The surface this nanobody covered on its target, an Xcc1710-like domain-containing protein from Maricaulaceae, consisted of one face of a helix, the neighboring strands and nearby loops. It mixed nonpolar side chains with acidic and basic ones. All structures and outcomes here were computed, and none was measured in an experiment.

Target sequence: MPPRAPAYQVPPIDAFGDGGFRIGGVRHEGAIALVDGAVRAWPVGEDPKALAVSDFETFLNPDDKPDVVVLGLGAKVVHPPAAVRQAFLDAGVGLEALDTPAACRVYNILAGEARRVWAALIAV

Starting nanobody: QVQLVETGGGLVQPGGSLRLSCAASGFTFSEYFHGWARQVPGKGLEWVSYILRSGATLYQDSVKGRFTISRDNAKSTVYLQMNSLKPEDTAVYYCATLDVSSDSEEIPVSWGQGTQVTVSS

The predicted pose of the binder on its target:
Amino acid sequence: MPPRAPAYQVPPIDAFGDGGFRIGGVRHEGAIALVDGAVRAWPVGEDPKALAVSDFETFLNPDDKPDVVVLGLGAKVVHPPAAVRQAFLDAGVGLEALDTPAACRVYNILAGEARRVWAALIAV
Amino acid sequence: QVQLVETGGGLVQPGGSLRLSCAASGFTFSEYFHGWARQVPGKGLEWVSYILRSGATLYQDSVKGRFTISRDNAKSTVYLQMNSLKPEDTAVYYCATLDVSSDSEEIPVSWGQGTQVTVSS
């Protein structure tokens, strides 16, 4: 059996729920963005269908953008708006949209590979 | 139930190319992440590349620009095209699939048996 991947280079998401996240032992309320391992508040509402391209400017900056964004869209699997999907395609940034619990687990695996993998997560 | 079978390994000279294939069965192929890892002699296992459900790809820095991961959902097959091969690419290469829809605290990973790639003069 091959062994597991190496340890994370950035803090993992330790927990989620009750309207927030715990990252590197620190609690954060509401939606968050994970940008190169740093936690930022992400000022979006709970409705993933209301997300607009302007909510993703940090992730789509041509001067400093990730390879992939893991997008957590709340408690249930939904599709992000078509305009958002198109903006990521146009910028050459991968977009992996999941419900938030799955997004947290996926982020922890991918970010442990020391890749430019960022996240945008609606809280559950 | 999950079965992953790698083929395409072998001996190749530096600068050469190989294409690894990983035939998958026993699960809904398009709903999983897929990837390749390698066991380099004298070192631990390391991830090489992923392909996500969206089609997005990720690569270890040492292989970027030389290796390409792809998939064919109709054939339930993942590929790793390896170009400009170097002696340090010598390893056993394992295909992996990740059940990202699982409720488990840890994402389940299934592995193939591995295929040897040797890059030598």
């Amino acid at each position: 059996m091959p062994p597991r991947a190496p340890a994370y280079q950035v803090p993992p998401i330790d927990a989620f729920g009750d309207g927030g996240f715990r990252i590197g032992g620190v609690r954060h309320e509401g939606a968050i963005a994970l940008v190169d391992g740093a936690v930022r508040a992400w000022p979006v509402g709970e409705d993933p269908k209301a997300l607009a391209v302007s909510d993703f400017e940090t992730f789509l900056n041509p001067d400093d953008k990730p390879d992939v964004v893991v997008l957590g869209l709340g408690a249930k699997v939904v599709h992000p708006p078509a305009a958002v999907r198109q903006a990521f395609l146009d910028a050459g940034v991968g977009l992996e949209a999941l419900d938030t619990p799955a997004a947290c687990r996926v982020y922890n695996i991918l970010a442990g590979e020391a890749r430019r993998v960022w996240a945008a997560l609606i809280a559950v | 139930q999950v079965q992953l079978v790698e083929t395409g390994g072998g001996l190749v000279q530096p600068g050469g190319s190989l294409r690894l294939s990983c035939a998958a069965s026993g699960f809904t192929f398009s709903e999983y992440f897929h990837g390749w890892a390698r066991q380099v002699p004298g070192k631990g296992l390391e991830w090489v590349s992923y392909i996500l459900r969206s089609g997005a790809t990720l690569y270890q820095d040492s292989v970027k620009g030389r290796f390409t991961i792809s998939r064919d959902n109709a054939k339930s097959t993942v590929y790793l095209q390896m170009n400009s091969l170097k002696p340090e690419d010598t390893a056993v290469y394992y295909c992996a699939t990740l059940d990202v829809s699982s409720d488990s605290e840890e994402i389940p990973v299934s592995w193939g048996q591995g295929t040897q790639v040797t890059v030598s003069s």

Numbering runs sequentially along each chain, without an antibody scheme. Every swap was in the binder, and each trial was compared with the parent, the best design up to that point.

Trial 1, Ser104Arg in CDR3, was predicted to be tolerated, with no real gain. The serine had hydrogen-bonded to target Arg105 through its backbone, whereas the arginine only grazed that residue. The parent stayed.

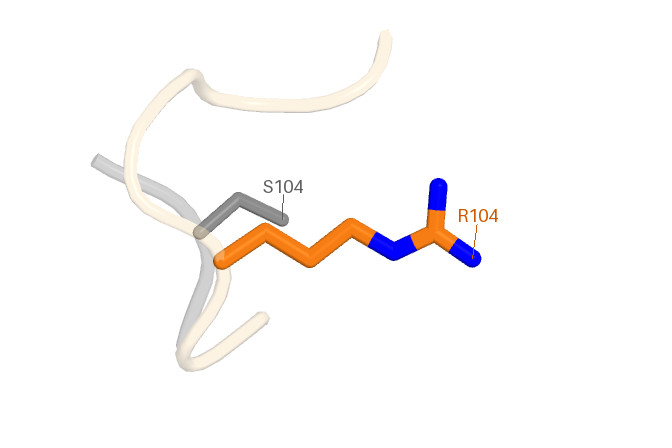
Ser104Arg, with the old side chain gray and the new one orange; target residues, blue in these close-ups, are too distant to appear. Throughout, dashed lines are the polar contacts of just the one model drawn; the text counts only contacts that most of the models share.

Trial 2 combined Ser54Gln, Ser102Asn and Glu106Thr and came out level by the score. In CDR2, Gln54 kept the backbone hydrogen bond to target Glu96 and traded the other for one to the backbone of target Ala97. Asn102 retained a backbone bond to target Arg105, and position 106 made no lasting contact either way. None was kept.

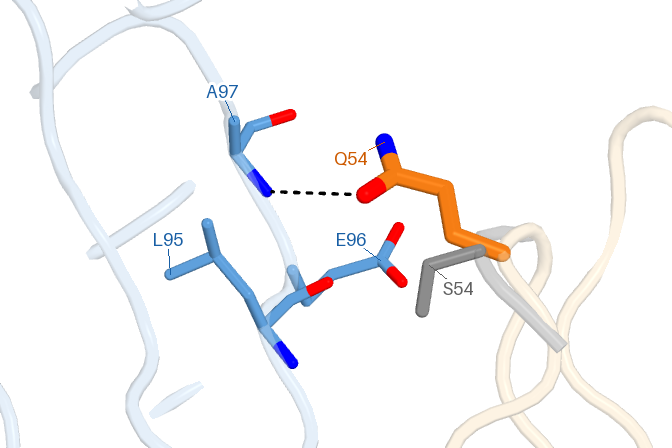
Ser54Gln beside target Leu95, Glu96 and Ala97.

In trial 3, Tyr50Phe was expected to enhance affinity. This CDR2 ring had rested on target Ile109, Leu110 and Glu113, and without its hydroxyl it held just the two nonpolar helix residues. A purely hydrophobic ring probably suited that patch better. Phe50 was carried forward.

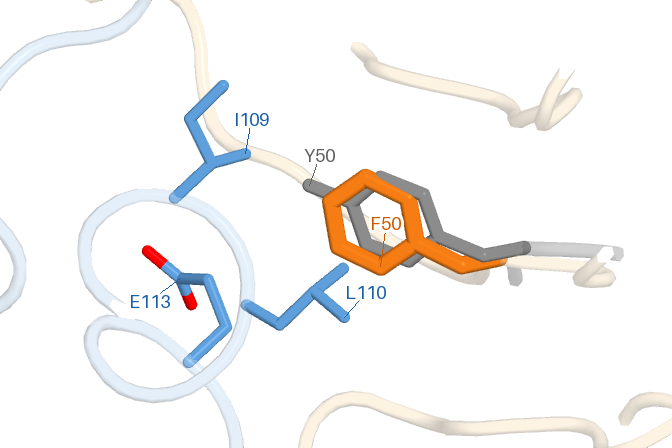
Tyr50Phe with target Ile109, Leu110 and Glu113.

Trial 4, Leu58Arg, was predicted to be severely damaging. The leucine had nestled against target Val68, Leu110, Ala114 and Val117, of which arginine retained only Val117. The salt bridge from binder Lys64 to target Asp67 also disappeared. A long, charged side chain seemed a poor fit for this greasy hollow.

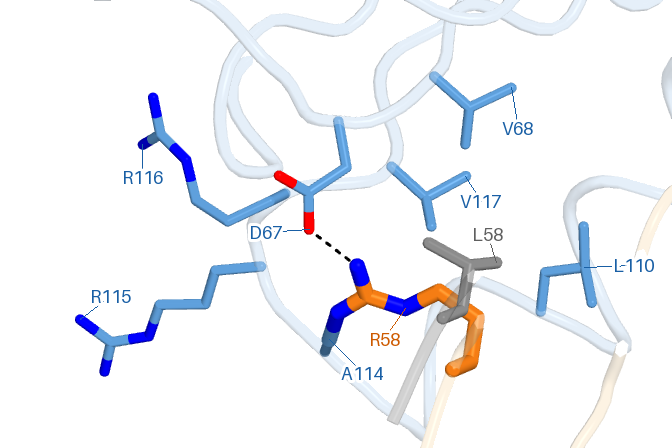
Leu58Arg among target Val68, Leu110, Ala114, Val117 and their neighbors.

Phe33Glu, in trial 5, was far inferior by the score. The CDR1 phenylalanine had lain against target Glu96 and Val106, and the variant could not be placed reliably. Losing the ring and putting an acid beside Glu96 were both plausible causes.

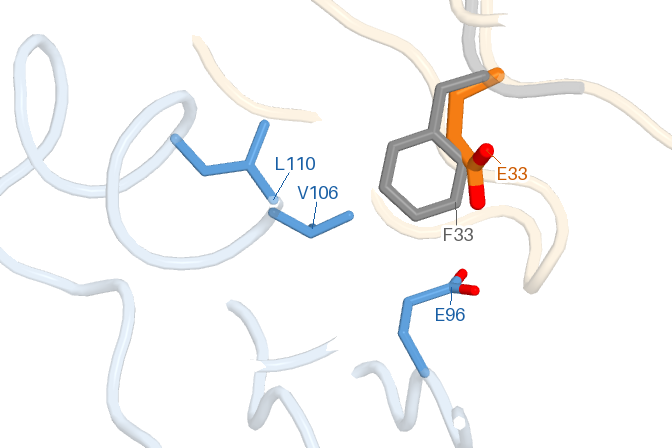
Phe33Glu laid onto the earlier design's pose, with target Glu96, Val106 and Leu110.

Trial 6 paired Ser104Arg with Pro108Lys and was predicted to be advantageous. Position 104 kept its backbone bond to target Arg105, while neither residue at 108 touched the target steadily. The binder shifted: framework Leu45 and Trp47 reached target Pro6, and Phe50 reached target Arg115, while Trp47 left Glu113 and Ser102 lost its bond to Arg105. Replacing proline may have let CDR3 settle differently, but that swap was never tested alone. Both entered the parent.

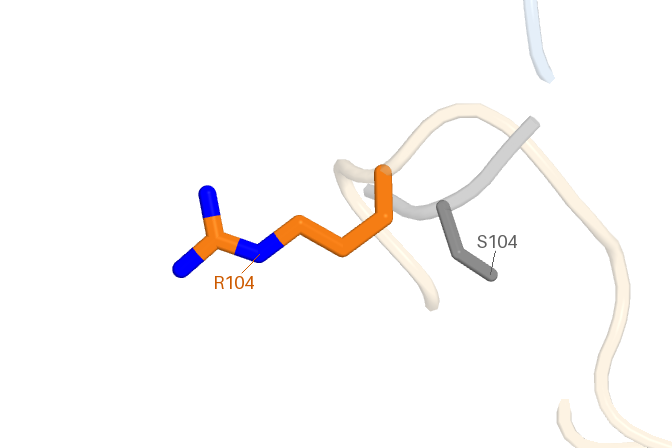
Ser104Arg, with no target residue near enough to be drawn.

For trial 7, Ser54Arg with Leu58Glu was expected to reduce affinity sharply. No dependable pose emerged to replace the Ser54 bonds to target Glu96 or the Leu58 packing. Charge in the hollow was again a suspect, although the swaps could not be separated.

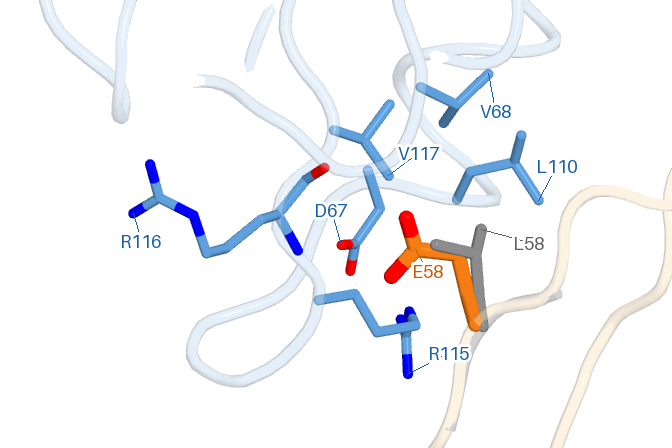
Leu58Glu laid onto the earlier design's pose, near target Asp67, Val68, Leu110 and Val117.

Trial 8, Ser54Tyr, left predicted affinity about unchanged. Tyrosine leaned on target Glu96 in place of serine's hydrogen bonds, and binder Leu45 moved from target Pro6 toward the very start of that chain. The serine's bonds thus looked replaceable, though the parent kept Ser54.

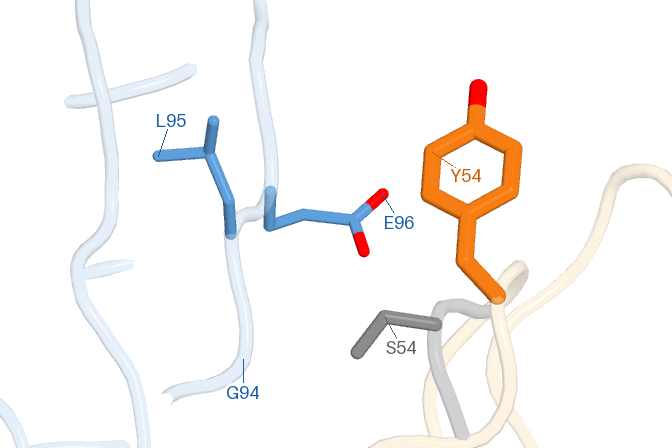
Ser54Tyr beside target Gly94, Leu95 and Glu96.

Trial 9 brought Arg53Lys, Leu58Phe and Arg104Asn, and was much inferior by the score. Arg53 had formed a salt bridge and a backbone bond with target Glu96, plus a bond to the backbone of target Ala97. Lysine kept the charge but hardly made contact. Phe58 touched target Ala114 and Val117 but missed Val68 and Leu110, while Asn104 preserved the backbone bond to Arg105. Either CDR2 swap could have explained the drop.

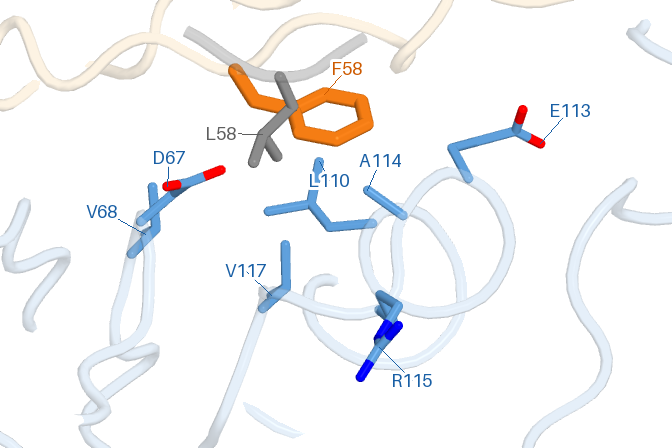
Leu58Phe with target Val68, Leu110, Ala114, Val117 and nearby residues.

In trial 10, Arg53Tyr and Leu58Ser together were predicted to be highly damaging. Tyr53 retained only the backbone bond to target Glu96, and Ser58 merely brushed target Val68, Arg115 and Val117. Serine was presumably too small and polar for the hollow, but the lost salt bridge may have mattered as much.

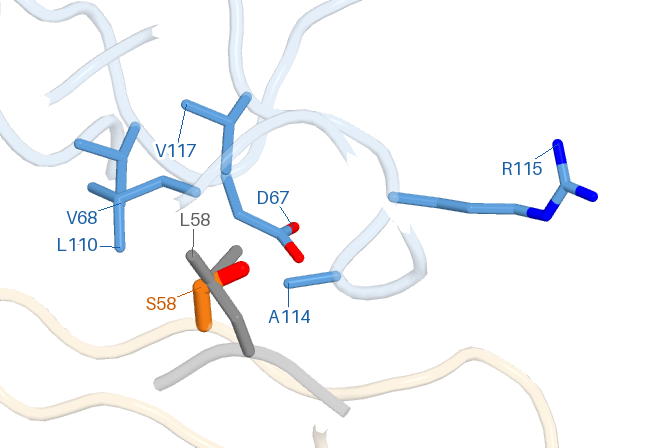
Leu58Ser facing target Val68, Leu110, Arg115 and Val117.

Phe33Tyr, Leu58Glu and Val100Ile made up trial 11, where a large fall in affinity was expected. In the parent, Phe33 and Val100 both lay on target Val106, and Leu58 filled its hollow. The variant had no credible pose. It shared Glu58 with trial 7, so it said little about the two milder swaps.

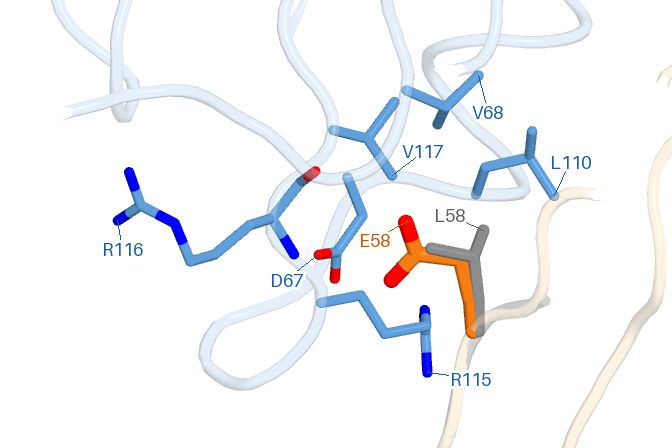
Leu58Glu laid onto the earlier design's pose, with target Val68, Leu110, Arg115 and Val117.

Trial 12, with Arg53Leu, Ser54Glu and Ser102Ala, was inferior by the score. Leu53 kept only the backbone bond to target Glu96. Glu54 gave up that residue for a salt bridge with target Arg85, and Ala102 lost the serine's faint contacts. The pose moved, and the new ion pair apparently did not offset the losses.

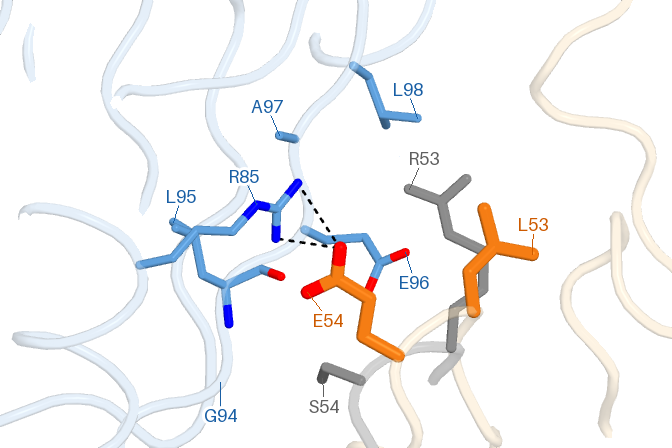
Ser54Glu and Arg53Leu with target Arg85, Glu96, Ala97 and their neighbors.

Trial 13, Phe33His, was predicted to reduce affinity greatly. Histidine still met target Glu96 but lost Val106 and Leu110, and binder Arg53 let go of target Ala97. As with glutamate, a more polar side chain seemed unable to stand in for phenylalanine against the helix.

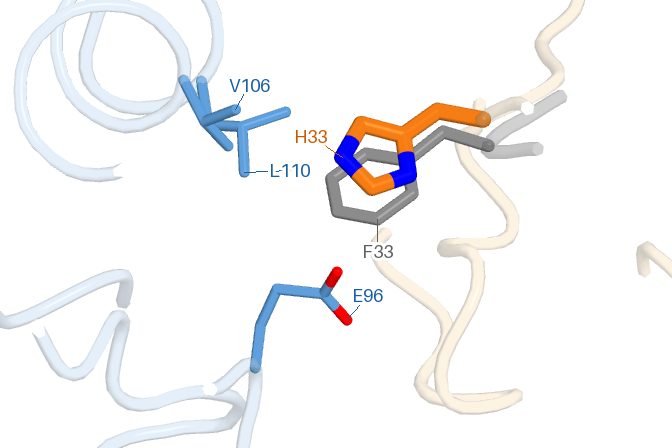
Phe33His with target Glu96, Val106 and Leu110.

Trial 14 introduced Asp103Ser, Arg104Ser and Val109Ile, and was superior by the score. Position 103 stayed clear of the target, and the restored Ser104 kept the backbone bond to target Arg105. The binder's new Ile109 just reached target Ala5, while Trp47 gained packing on the target's own Ile109. These small changes did not clearly explain the gain or single out a swap. All three were carried forward.

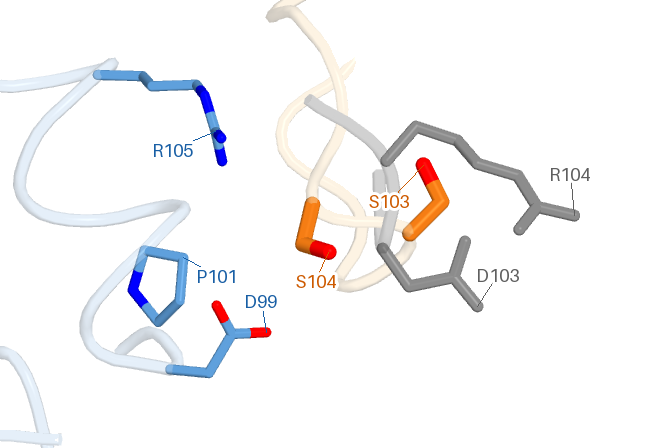
Arg104Ser and Asp103Ser near target Asp99, Pro101 and Arg105.

With Leu52Ile, Ala56Met and Ser102Thr, trial 15 was predicted to be very damaging. Ile52 kept target Val68 and Glu96 but lost Leu110. Met56 lay on target Gly94 instead of Val68, and Thr102 lost the serine's contact with target Val77. Altered branching and added bulk may have disturbed the fit of CDR2.

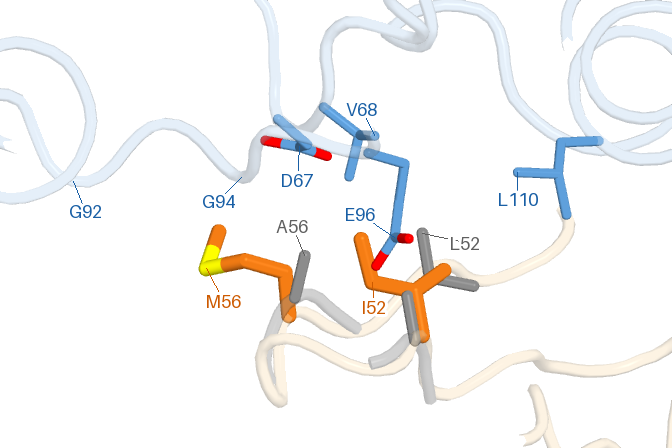
Leu52Ile and Ala56Met with target Val68, Gly94, Glu96 and Leu110.

Trial 16 joined Arg53Lys, Ser54Tyr and Ser102Arg, and was expected to reduce affinity substantially. Lys53 and Tyr54 scarcely reached target Glu96, so the bonds to it were gone, and Arg102 found no stable partner. Since Tyr54 alone had been tolerated in an earlier parent, Lys53 was a likelier cause, though Arg102 could not be excluded.

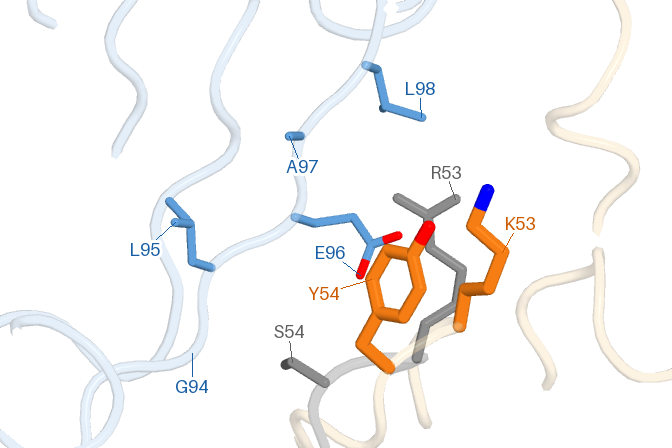
Ser54Tyr and Arg53Lys along target Gly94 to Leu98.

The best design overall came from trial 14. It differed from the start by Tyr50Phe, Asp103Ser, Pro108Lys and Val109Ile, was far superior to it by the score, and had a confidently predicted interface.

Final sequence: QVQLVETGGGLVQPGGSLRLSCAASGFTFSEYFHGWARQVPGKGLEWVSFILRSGATLYQDSVKGRFTISRDNAKSTVYLQMNSLKPEDTAVYYCATLDVSSSSEEIKISWGQGTQVTVSS

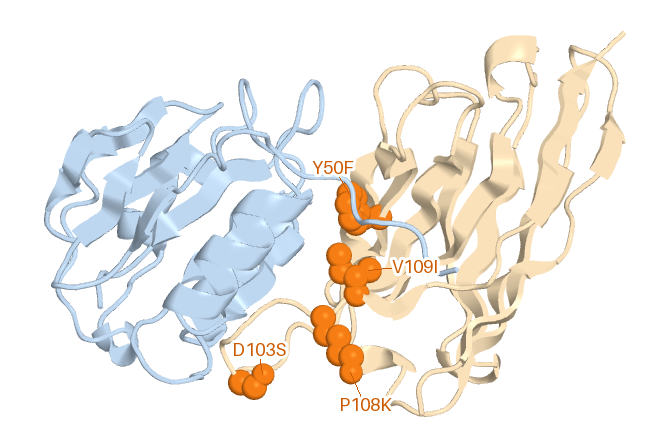
The final complex, with the target pale blue, the binder pale orange and the side chains that differ from the start as orange spheres.

The predictions favored a closely fitted nonpolar core: binder Phe33 on target Val106 and Leu110, Phe50 on target Ile109 and Leu110, and Leu58 among target Val68, Leu110 and Val117. Leu52 and a small Ala56 beside target Val68 also looked worth keeping. At the polar edge they favored Arg53 gripping target Glu96 and Ala97, although it was only ever replaced alongside other swaps. CDR3 held target Arg105 through backbone bonds, while framework Leu45, Trp47 and Trp111 covered the target's N-terminal loop.

Positions 54 and 104 accepted varied side chains, and two of the gains involved CDR3 residues with little direct contact. The changes to avoid, on these predictions, were polar or charged residues at 33, charge or a different size at 58, and loss of the arginine at 53, even to lysine.